Researcher: The target is human protein HTATIP2, with this sequence: AETEALSKLREDFRMQNKSVFILGASGETGRVLLKEILEQGLFSKVTLIGRRKLTFDEEAYKNVNQEVVDFEKLDDYASAFQGHDVGFCCLGTTRGKAGAEGFVRVDRDYVLKSAELAKAGGCKHFNLLSSKGADKSSNFLYLQVKGEVEAKVEELKFDRYSVFRPGVLLCDRQESRPGEWLVRKFFGSLPDSWASGHSVPVVTVVRAMLNNVVRPRDKQMELLENKAIHDLGKAHGSLKP

The starting minibinder is: MTDAELLEKLLEAIKKYRENKDSDEGKKYLKEIYDLLRYGDDYASSDTINFMLHAYYYFVKQQ

Folding the sequences together gives this model.
């Protein structure tokens, strides 16, 4: 019954023949998201928008479209953002590679411009990967930028806007992050309240995103904190709002 | 310093802070924690600063 309810939502969604774009498909979350989208077969057209073409060997990826863009001149690539029903933004960069100014450029400016073009191109449901603790008033630049982006994308008034605020992401290709190993080293174990409140597997985030997209819209702006991500990403039955 | 070295220094400082809470020595470690958070906010990867902030909130602020 639980499995059949989720299967019904997914089948009903497939029958709508929706198209999707993914920003940040080369990153940890974006790679898992692309894999899960293809495995679940939820969208009739899948497009990656990125600064370089990704190479895939698997047959399952043969029909994935790729739009190569220059994020510094994104107005010249408005066509890349046209015609998608749903968008997932997993775009981000490390400060160590780009510095504070580069972080702001990618995580704020590129995200906002992409969202603007997606809205103008007809995207109805925009999904933003943010972070637990996002706060536009934060003294920490990381949290301030995440919070500012959340608020500015909200102003664009997508028909449906979903924000995911995971805690520490636990990568599929690693048994645990080095930091969690260090927590165990210094404190003996990872408490259950850390696992539920401050971390979440990447696959759970991705499944929460996809389970959310197939269920009916509850409200125009949906904010999913780390605990809700856990609950939704592990759901097997009815996905009531 | 590397992200791994930064994380180790942070967690060691947090442990020492918790062992010395409400003392002058604890205040020294709290300052060290904040200095490491500032360094991470400026120079570390997004994954690393995210982890650092959660460790700080969980082990320092949520007691």
């Amino acid at each position: 019954a639980e499995t059949e309810a989720l299967s019904k939502l997914r089948e009903d969604f497939r029958m709508q023949n929706k198209s999707v774009f993914i920003l940040g498909a080369s990153g940890e979350t974006g790679r898992v998201l692309l894999k899960e989208i293809l495995e679940q077969g939820l969208f009739s057209k899948v497009t990656l928008i990125g600064r370089r073409k990704l190479t895939f060997d698997e047959e399952a990826y043969k029909n994935v479209n790729q739009e190569v863009v220059d994020f510094e001149k994104l107005d010249d690539y408005a066509s890349a953002f046209q015609g998608h029903d749903v968008g997932f933004c997993c775009l981000g960069t490390t400060r160590g590679k780009a510095g504070a100014e580069g972080f702001v450029r990618v995580d704020r400016d590129y995200v906002l411009k992409s969202a603007e073009l997606a809205k103008a191109g007809g995207c109805k449901h925009f999904n933003l990967l943010s972070s637990k603790g996002a706060d536009k008033s934060s003294n920490f630049l990381y949290l301030q930028v995440k919070g500012e982006v959340e608020a500015k994308v909200e102003e664009l008034k997508f028909d449906r806007y979903s924000v995911f605020r995971p805690g520490v992401l636990l990568c599929d290709r690693q048994e645990s992050r080095p930091g969690e190993w260090l927590v165990r080293k210094f404190f003996g174990s990872l408490p259950d309240s850390w696992a539920s409140g401050h971390s979440v597997p990447v696959v759970t985030v991705v499944r929460a995103m996809l389970n959310n997209v197939v269920r009916p819209r509850d409200k125009q702006m949906e904010l999913l904190e780390n605990k809700a991500i856990h609950d939704l990403g592990k759901a097997h039955g009815s996905l009531k709002p | 310093m590397t992200d791994a070295e930064l994380l180790e220094k942070l967690l060691e400082a947090i442990k020492k802070y918790r062992e010395n809470k409400d003392s002058d020595e604890g205040k020294k470690y709290l300052k060290e924690i904040y200095d490491l958070l500032r360094y991470g906010d400026d120079y570390a990867s997004s994954d690393t600063i995210n982890f650092m902030l959660h460790a700080y909130y969980y082990f320092v602020k949520q007691q």

Modeller: Every structure and every effect on binding described here comes from computation, not experiment.

Researcher: Is predicted binding preserved, improved, or reduced following F51V in the binder?

Modeller: Preserved. F51, on the binder's helix 3, lies against target V168, G179, E180, V183 and W194. Valine keeps V168 and G179 and trades the others for P178 and L182, which may compensate for losing the ring. The starting design remains the parent.

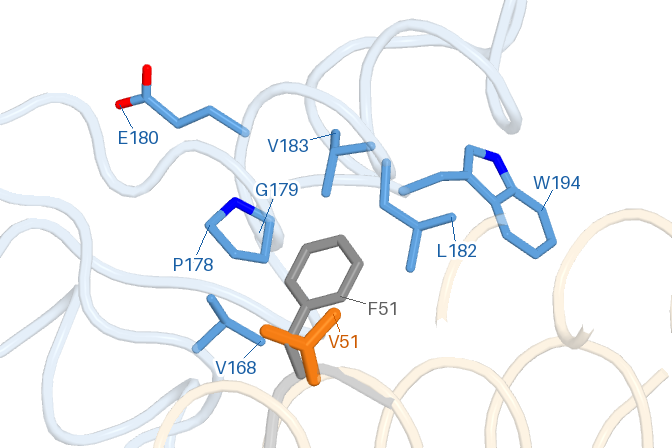
F51V with target V168, G179, V183 and W194, the old side chain in gray, the new in orange and target residues in blue. Throughout, dashed lines are the polar contacts of just the one model drawn; some don't hold up in repeat predictions, and the text doesn't count them.

Researcher: Say whether E12F raises predicted binding.

Modeller: It doesn't; predicted binding is flat. Glutamate and phenylalanine both rest against target F186 from helix 1, so the added ring finds no new partner. The mutation is not kept.

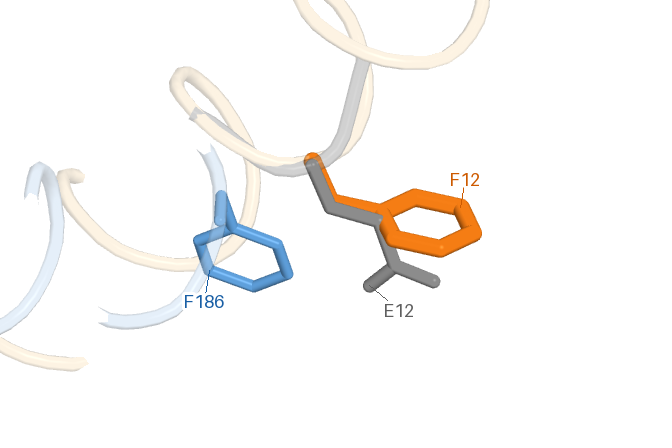
E12F beside target F186.

Researcher: Does A44D strengthen binding in the model?

Modeller: No, modelled binding gets far weaker, and the parent stands. A44 sits in a binder loop, just grazing target R95 and G96. The mutant has no reliable placement on the target, so contacts can't explain the loss.

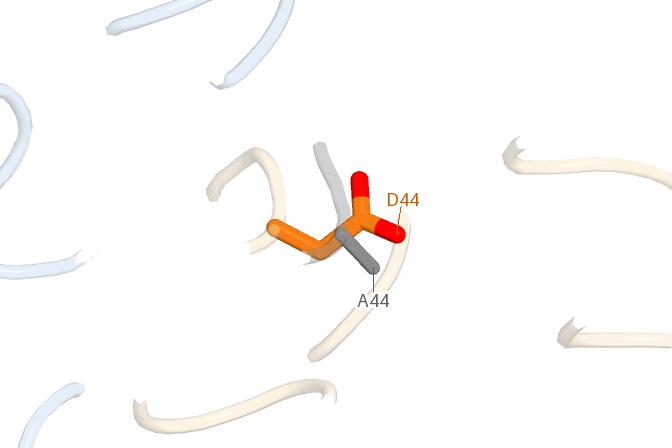
A44D, with no target residue near enough to be drawn.

Researcher: How does the design with L11Y, S45T, N50I and A55Y fare compared with the parent?

Modeller: It is predicted to fare far worse and is dropped. In the parent, L11 meets target L182, V183 and F186, and N50 hydrogen-bonds to target S131, while binder S45 and A55 make only marginal contact. Isoleucine cannot make that bond, and two tyrosines might crowd the interface, but the mutant complex is too uncertain to tell, and no single mutation can be blamed.

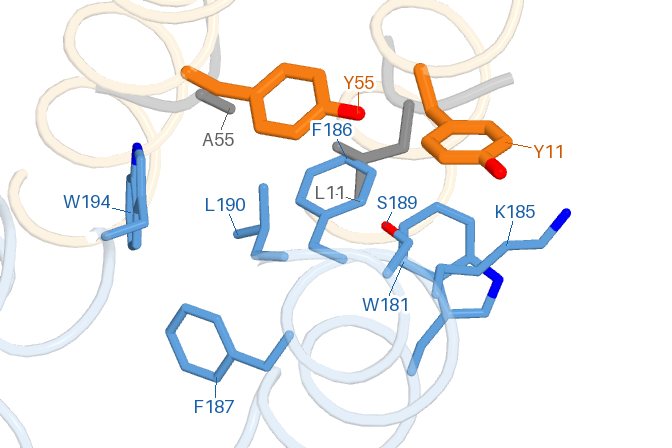
L11Y and A55Y with target W181, F186, F187 and W194.

Researcher: Is complex formation favoured or disfavoured by R38L?

Modeller: Neither; it is predicted to be unaffected. R38, on helix 2, hydrogen-bonds to the backbone of target N139, whereas leucine leans on target F140. A polar contact is exchanged for a hydrophobic one, apparently evenly, and the parent stays.

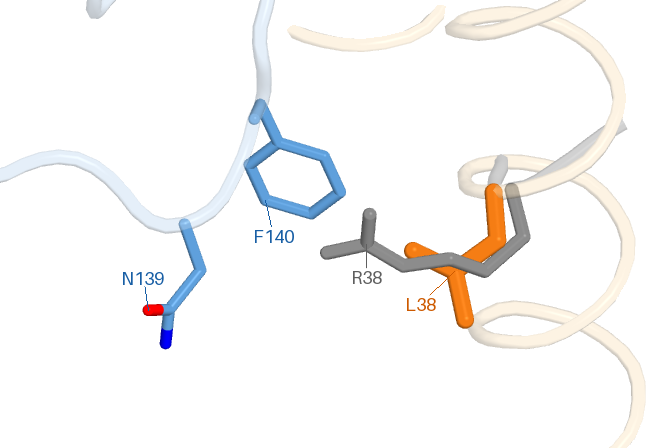
R38L with target N139 and F140.

Researcher: Is binding preserved, improved, or reduced following D42Q, S46T, D47E and Y58F?

Modeller: Improved, by prediction, and this becomes the parent. T46 loses serine's hydrogen bond to the backbone of target T93 but reaches target F103 as well as Y142, plausibly through its extra methyl group. F58 keeps tyrosine's seat on target P191, S193, W194 and H198, without the bond to S193. E47 loses the salt bridge to target R177, and binder Q42 stays peripheral. The gain cannot be assigned to any one mutation.

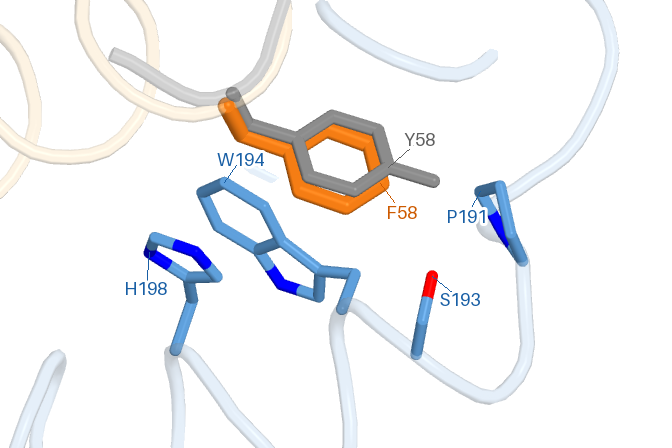
Y58F with target P191, S193, W194 and H198.

Researcher: Say whether H54Q raises predicted binding.

Modeller: It does, by a large margin. Like histidine, glutamine on helix 3 fits against target K132, G167, V168 and W194 and hydrogen-bonds to H198. It adds a hydrogen bond to the backbone of K132, suggesting that the flexible amide reaches a partner the rigid ring cannot. This is the new parent.

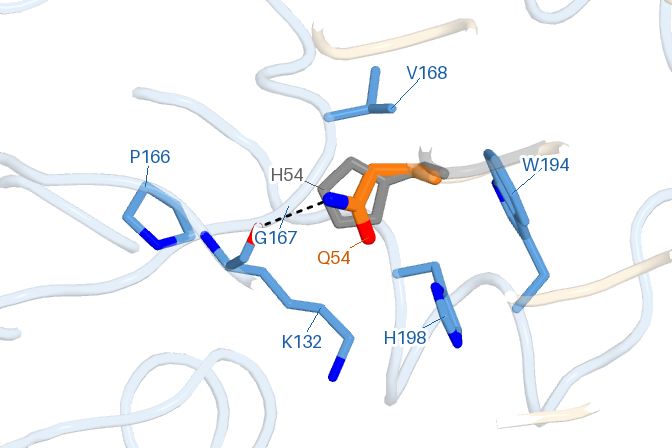
H54Q with target K132, G167, V168, W194 and H198.

Researcher: Do L11P, E12K, R18L and S45D together strengthen binding?

Modeller: No, computed binding stays about the same. P11 keeps target F186 but loses L182, V183 and F187. K12 still meets target F186, and position 18 still only skims target F187. In the binder's loop, D45 gains contact with target R95 and hydrogen bonds to the backbone of G96 and K97, possibly offsetting proline's losses. None is carried forward.

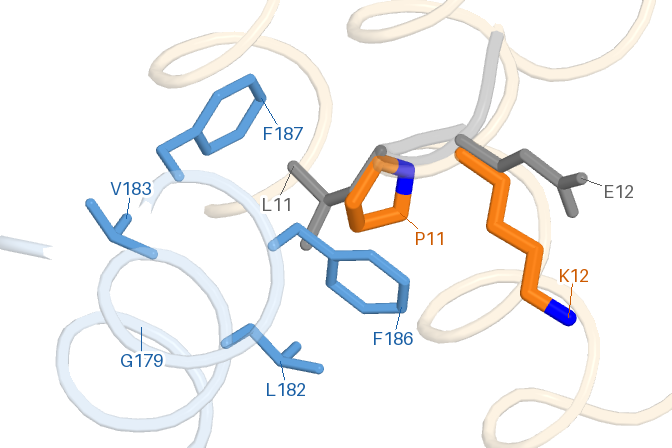
L11P and E12K with target L182, V183, F186 and F187.

Researcher: How does T46N fare against the parent?

Modeller: About equally in the prediction. Asparagine retains target F103 and Y142 and adds hydrogen bonds to target D107 and the T93 backbone. Binder N50 meanwhile loses its bond to target S131. That loss, or the cost of stripping water from an amide, may cancel the gains. T46 stays.

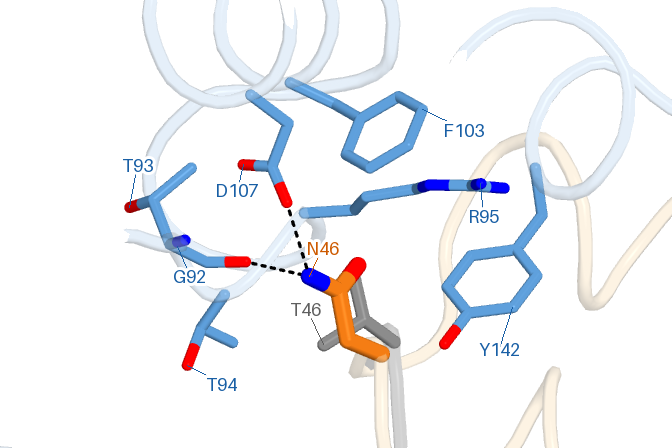
T46N with target T93, F103, D107 and Y142.

Researcher: Is complex formation favoured or disfavoured by E12K alone?

Modeller: Neither, in the model, so the parent is unchanged. Lysine lies along target F186 just as glutamate does. With acidic, basic and aromatic residues all comparable, charge seems unimportant at binder position 12.

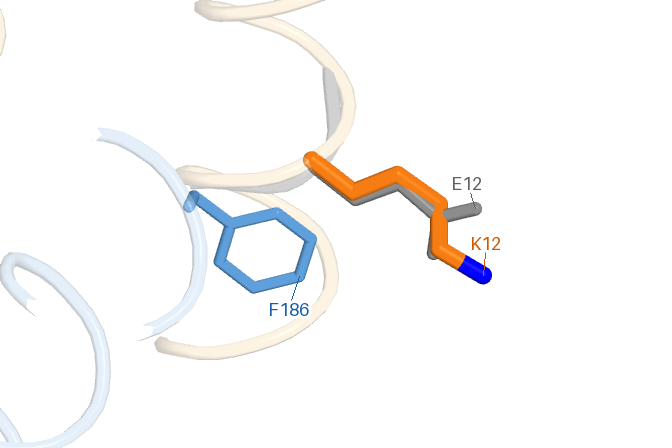
E12K beside target F186.

Researcher: Is binding preserved, improved, or reduced following A4I, I49V, N50L and F58V?

Modeller: Predicted binding is greatly reduced, and the design is dropped. L50 still touches target Y142 but forfeits asparagine's hydrogen bonds to target S131 and the G167 backbone. The shorter V49 nearly loses target Y142, V58 loses target S193, and binder I4 remains at the fringe. Leaving those polar groups unpaired is a plausible cause, though the mutations aren't separated.

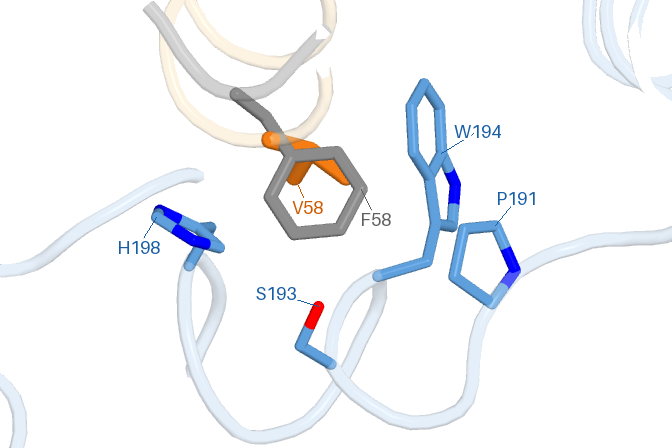
F58V with target P191, S193, W194 and H198.

Researcher: Say whether K15V raises binding.

Modeller: It doesn't; modelled binding is flat. Valine on helix 1 covers target F186 and F187 as lysine does, which suggests that lysine contributes through its hydrocarbon stem more than its charge. The parent keeps K15.

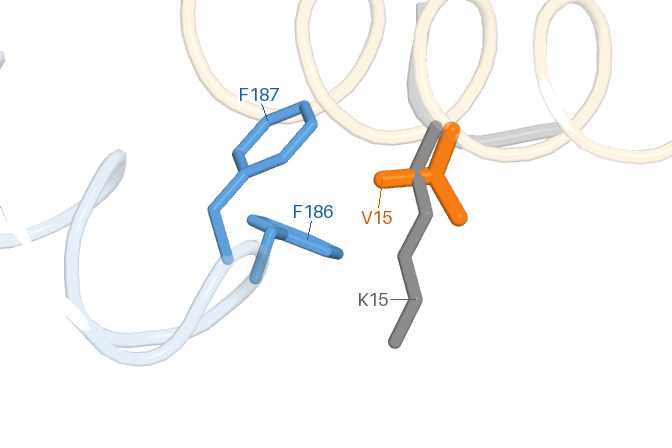
K15V with target F186 and F187.

Researcher: Does F58T strengthen binding?

Modeller: No, binding is expected to stay about the same. Threonine holds on to target W194 and H198 and gives up P191 and S193, while binder F59 picks up the P191 contact. The ring at 58 therefore looks dispensable, though it remains in the parent.

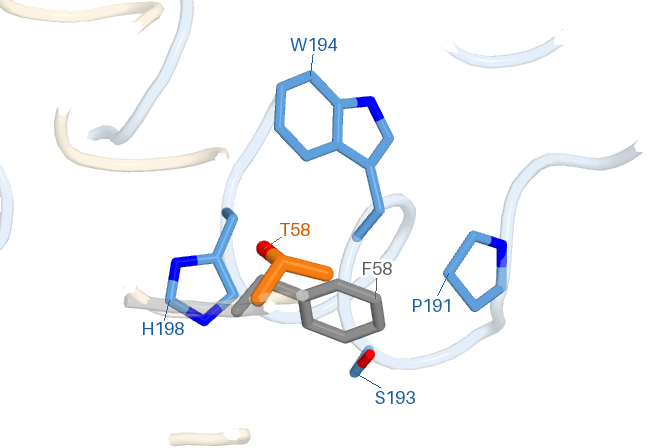
F58T with target P191, S193, W194 and H198.

Researcher: How does the D41V design compare with the parent?

Modeller: It fares far worse in the prediction and is discarded. From helix 2, D41 nestles against target F140 and L141 and hydrogen-bonds to the backbone of L141 and Y142. Those two begin a target helix, where exposed amide groups suit a carboxylate. Valine keeps only a nonpolar contact with L141, so losing this helix cap is the likely cause.

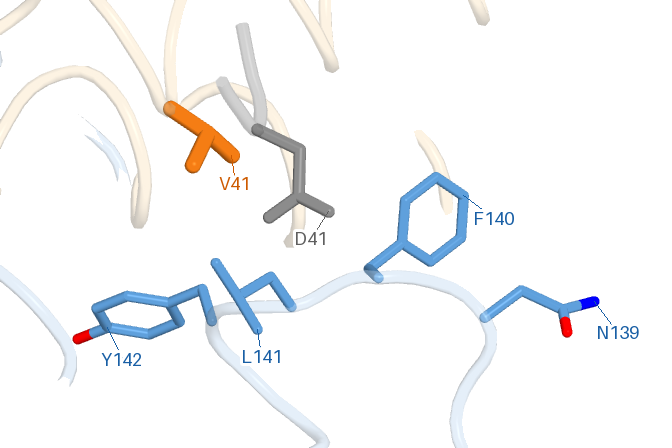
D41V with target F140, L141 and Y142.

Researcher: Is complex formation favoured or disfavoured by A4K, L11W, A55Y and Q63S?

Modeller: Disfavoured, according to the model. K4 reaches target W181, and Y55 fits against target G179, V183 and W194, bonding to the G179 backbone. However, W11 loses target L182, residue 63 loses its backbone bond to target H198, and binder E8 loses its salt bridge to target K185. The added bulk may displace helix 1, but no mutation is isolated. The parent stands.

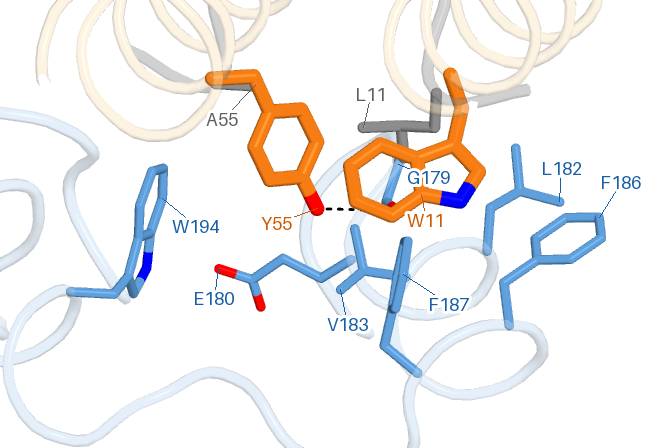
L11W and A55Y with target G179, V183, F186, F187 and W194.

Researcher: Is predicted binding preserved, improved, or reduced following Q54D?

Modeller: Sharply reduced, so Q54 stays. Aspartate gains a salt bridge to target K132 and a hydrogen bond to W194, but loses the bonds to the K132 backbone and H198, along with contact with G167 and V168. It is shorter than glutamine and cannot donate a hydrogen bond, and charge pairing seems a poor substitute.

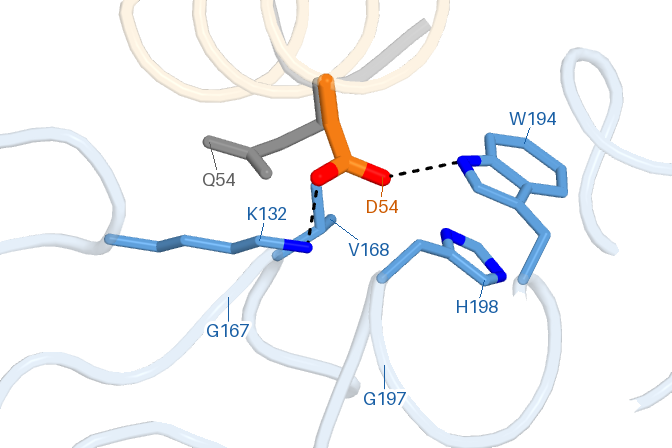
Q54D with target K132, G167, V168, W194 and H198.

Researcher: Say whether L7V raises binding.

Modeller: It doesn't; computed binding is level. L7, on helix 1, only brushes target G179 and L182. Valine settles against target P178 and L182, but binder E8 loses L182, so contacts seem merely redistributed. The mutation is not kept.

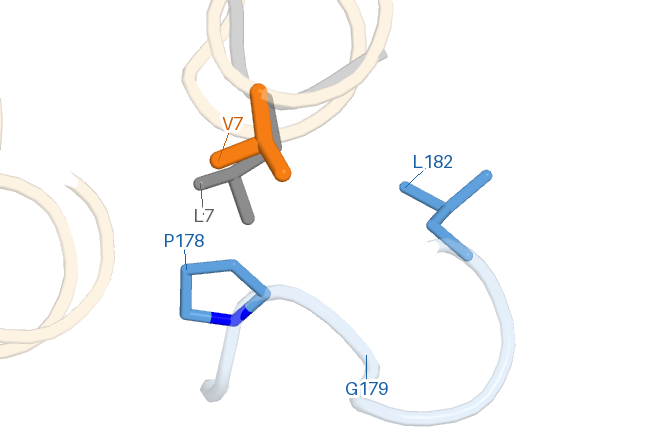
L7V with target P178, G179 and L182.

Researcher: Do L7I, Q54H, Y57D and Q63N together strengthen binding?

Modeller: No, predicted binding gets slightly weaker, and the parent stays. H54 lacks glutamine's bonds to the target's K132 backbone and H198, and N63 no longer holds target H198. D57 leaves target L143 to bond with H198, while I7 sits closer to target G179 and L182. Given the H54Q result, histidine is the likely liability, perhaps cushioned by another of the mutations.

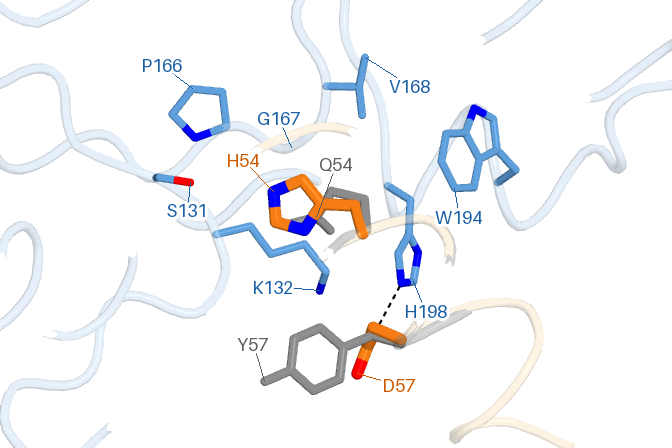
Q54H and Y57D with target K132, G167, V168, W194 and H198.

Researcher: How does Y57D alone fare against the parent?

Modeller: It is predicted to fare slightly better and is kept. This helix 3 position exchanges a hydrophobic contact with target L143 for a hydrogen bond to target H198. Binder Q54 loses its own bond to H198, which may be why the gain is small.

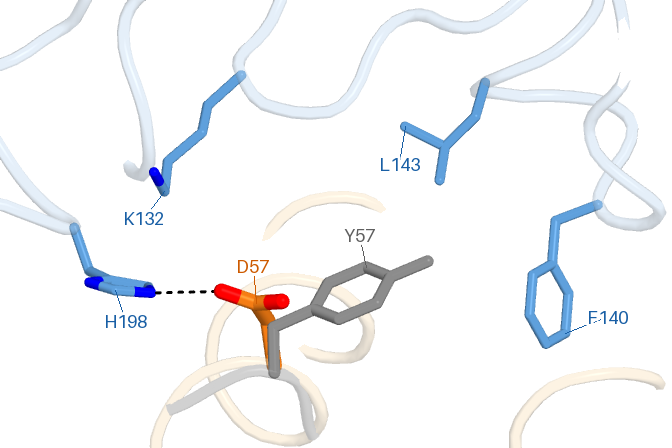
Y57D with target K132, F140, L143 and H198.

Researcher: Which design is best overall?

Modeller: The one carrying D42Q, S46T, D47E, H54Q, Y57D and Y58F. It is predicted to bind far better than the start, with a confidently modelled interface. Its sequence is: MTDAELLEKLLEAIKKYRENKDSDEGKKYLKEIYDLLRYGDQYASTETINFMLQAYDFFVKQQ

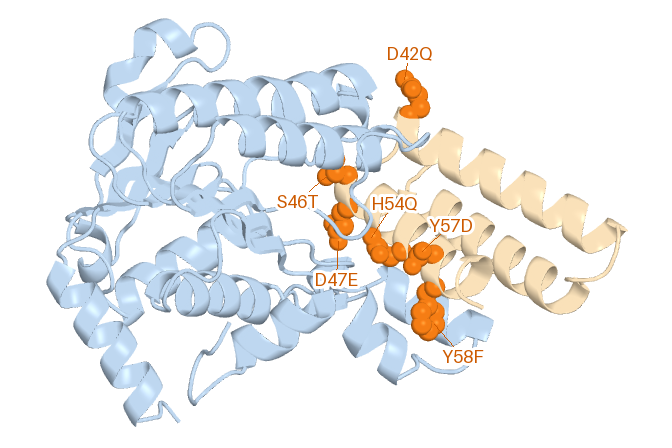
The final complex, with the target pale blue, the binder pale orange and side chains that differ from the start as orange spheres.

Researcher: What does this target want from a binder?

Modeller: The predictions favour polar side chains that reach the target's backbone, surrounded by hydrophobic contacts. The clearest cases are glutamine at binder position 54, bonding to target K132, and aspartate at 41, capping the target helix at L141 and Y142. Asparagine at 50, bridging target S131 and G167, also looks worth keeping, though that evidence comes from combined mutations. Aspartate at 57, facing target H198, adds a little.

Around these, binder L37, T46, I49 and L53 cover the target patch formed by F103, F140, Y142 and L143. Binder L11, I14, K15, F51 and F59 cover the target helix bearing V183, F186 and F187, and F58 lies on target W194. There is latitude here, since the single mutations at binder positions 7, 12, 15, 38, 46, 51 and 58 leave predicted binding about level.

The predictions argue against valine at 41, aspartate or histidine at 54, and aspartate at 44. Less conclusively, they also disfavour a hydrophobic residue at 50, and bulky aromatics at 11 and 55 together.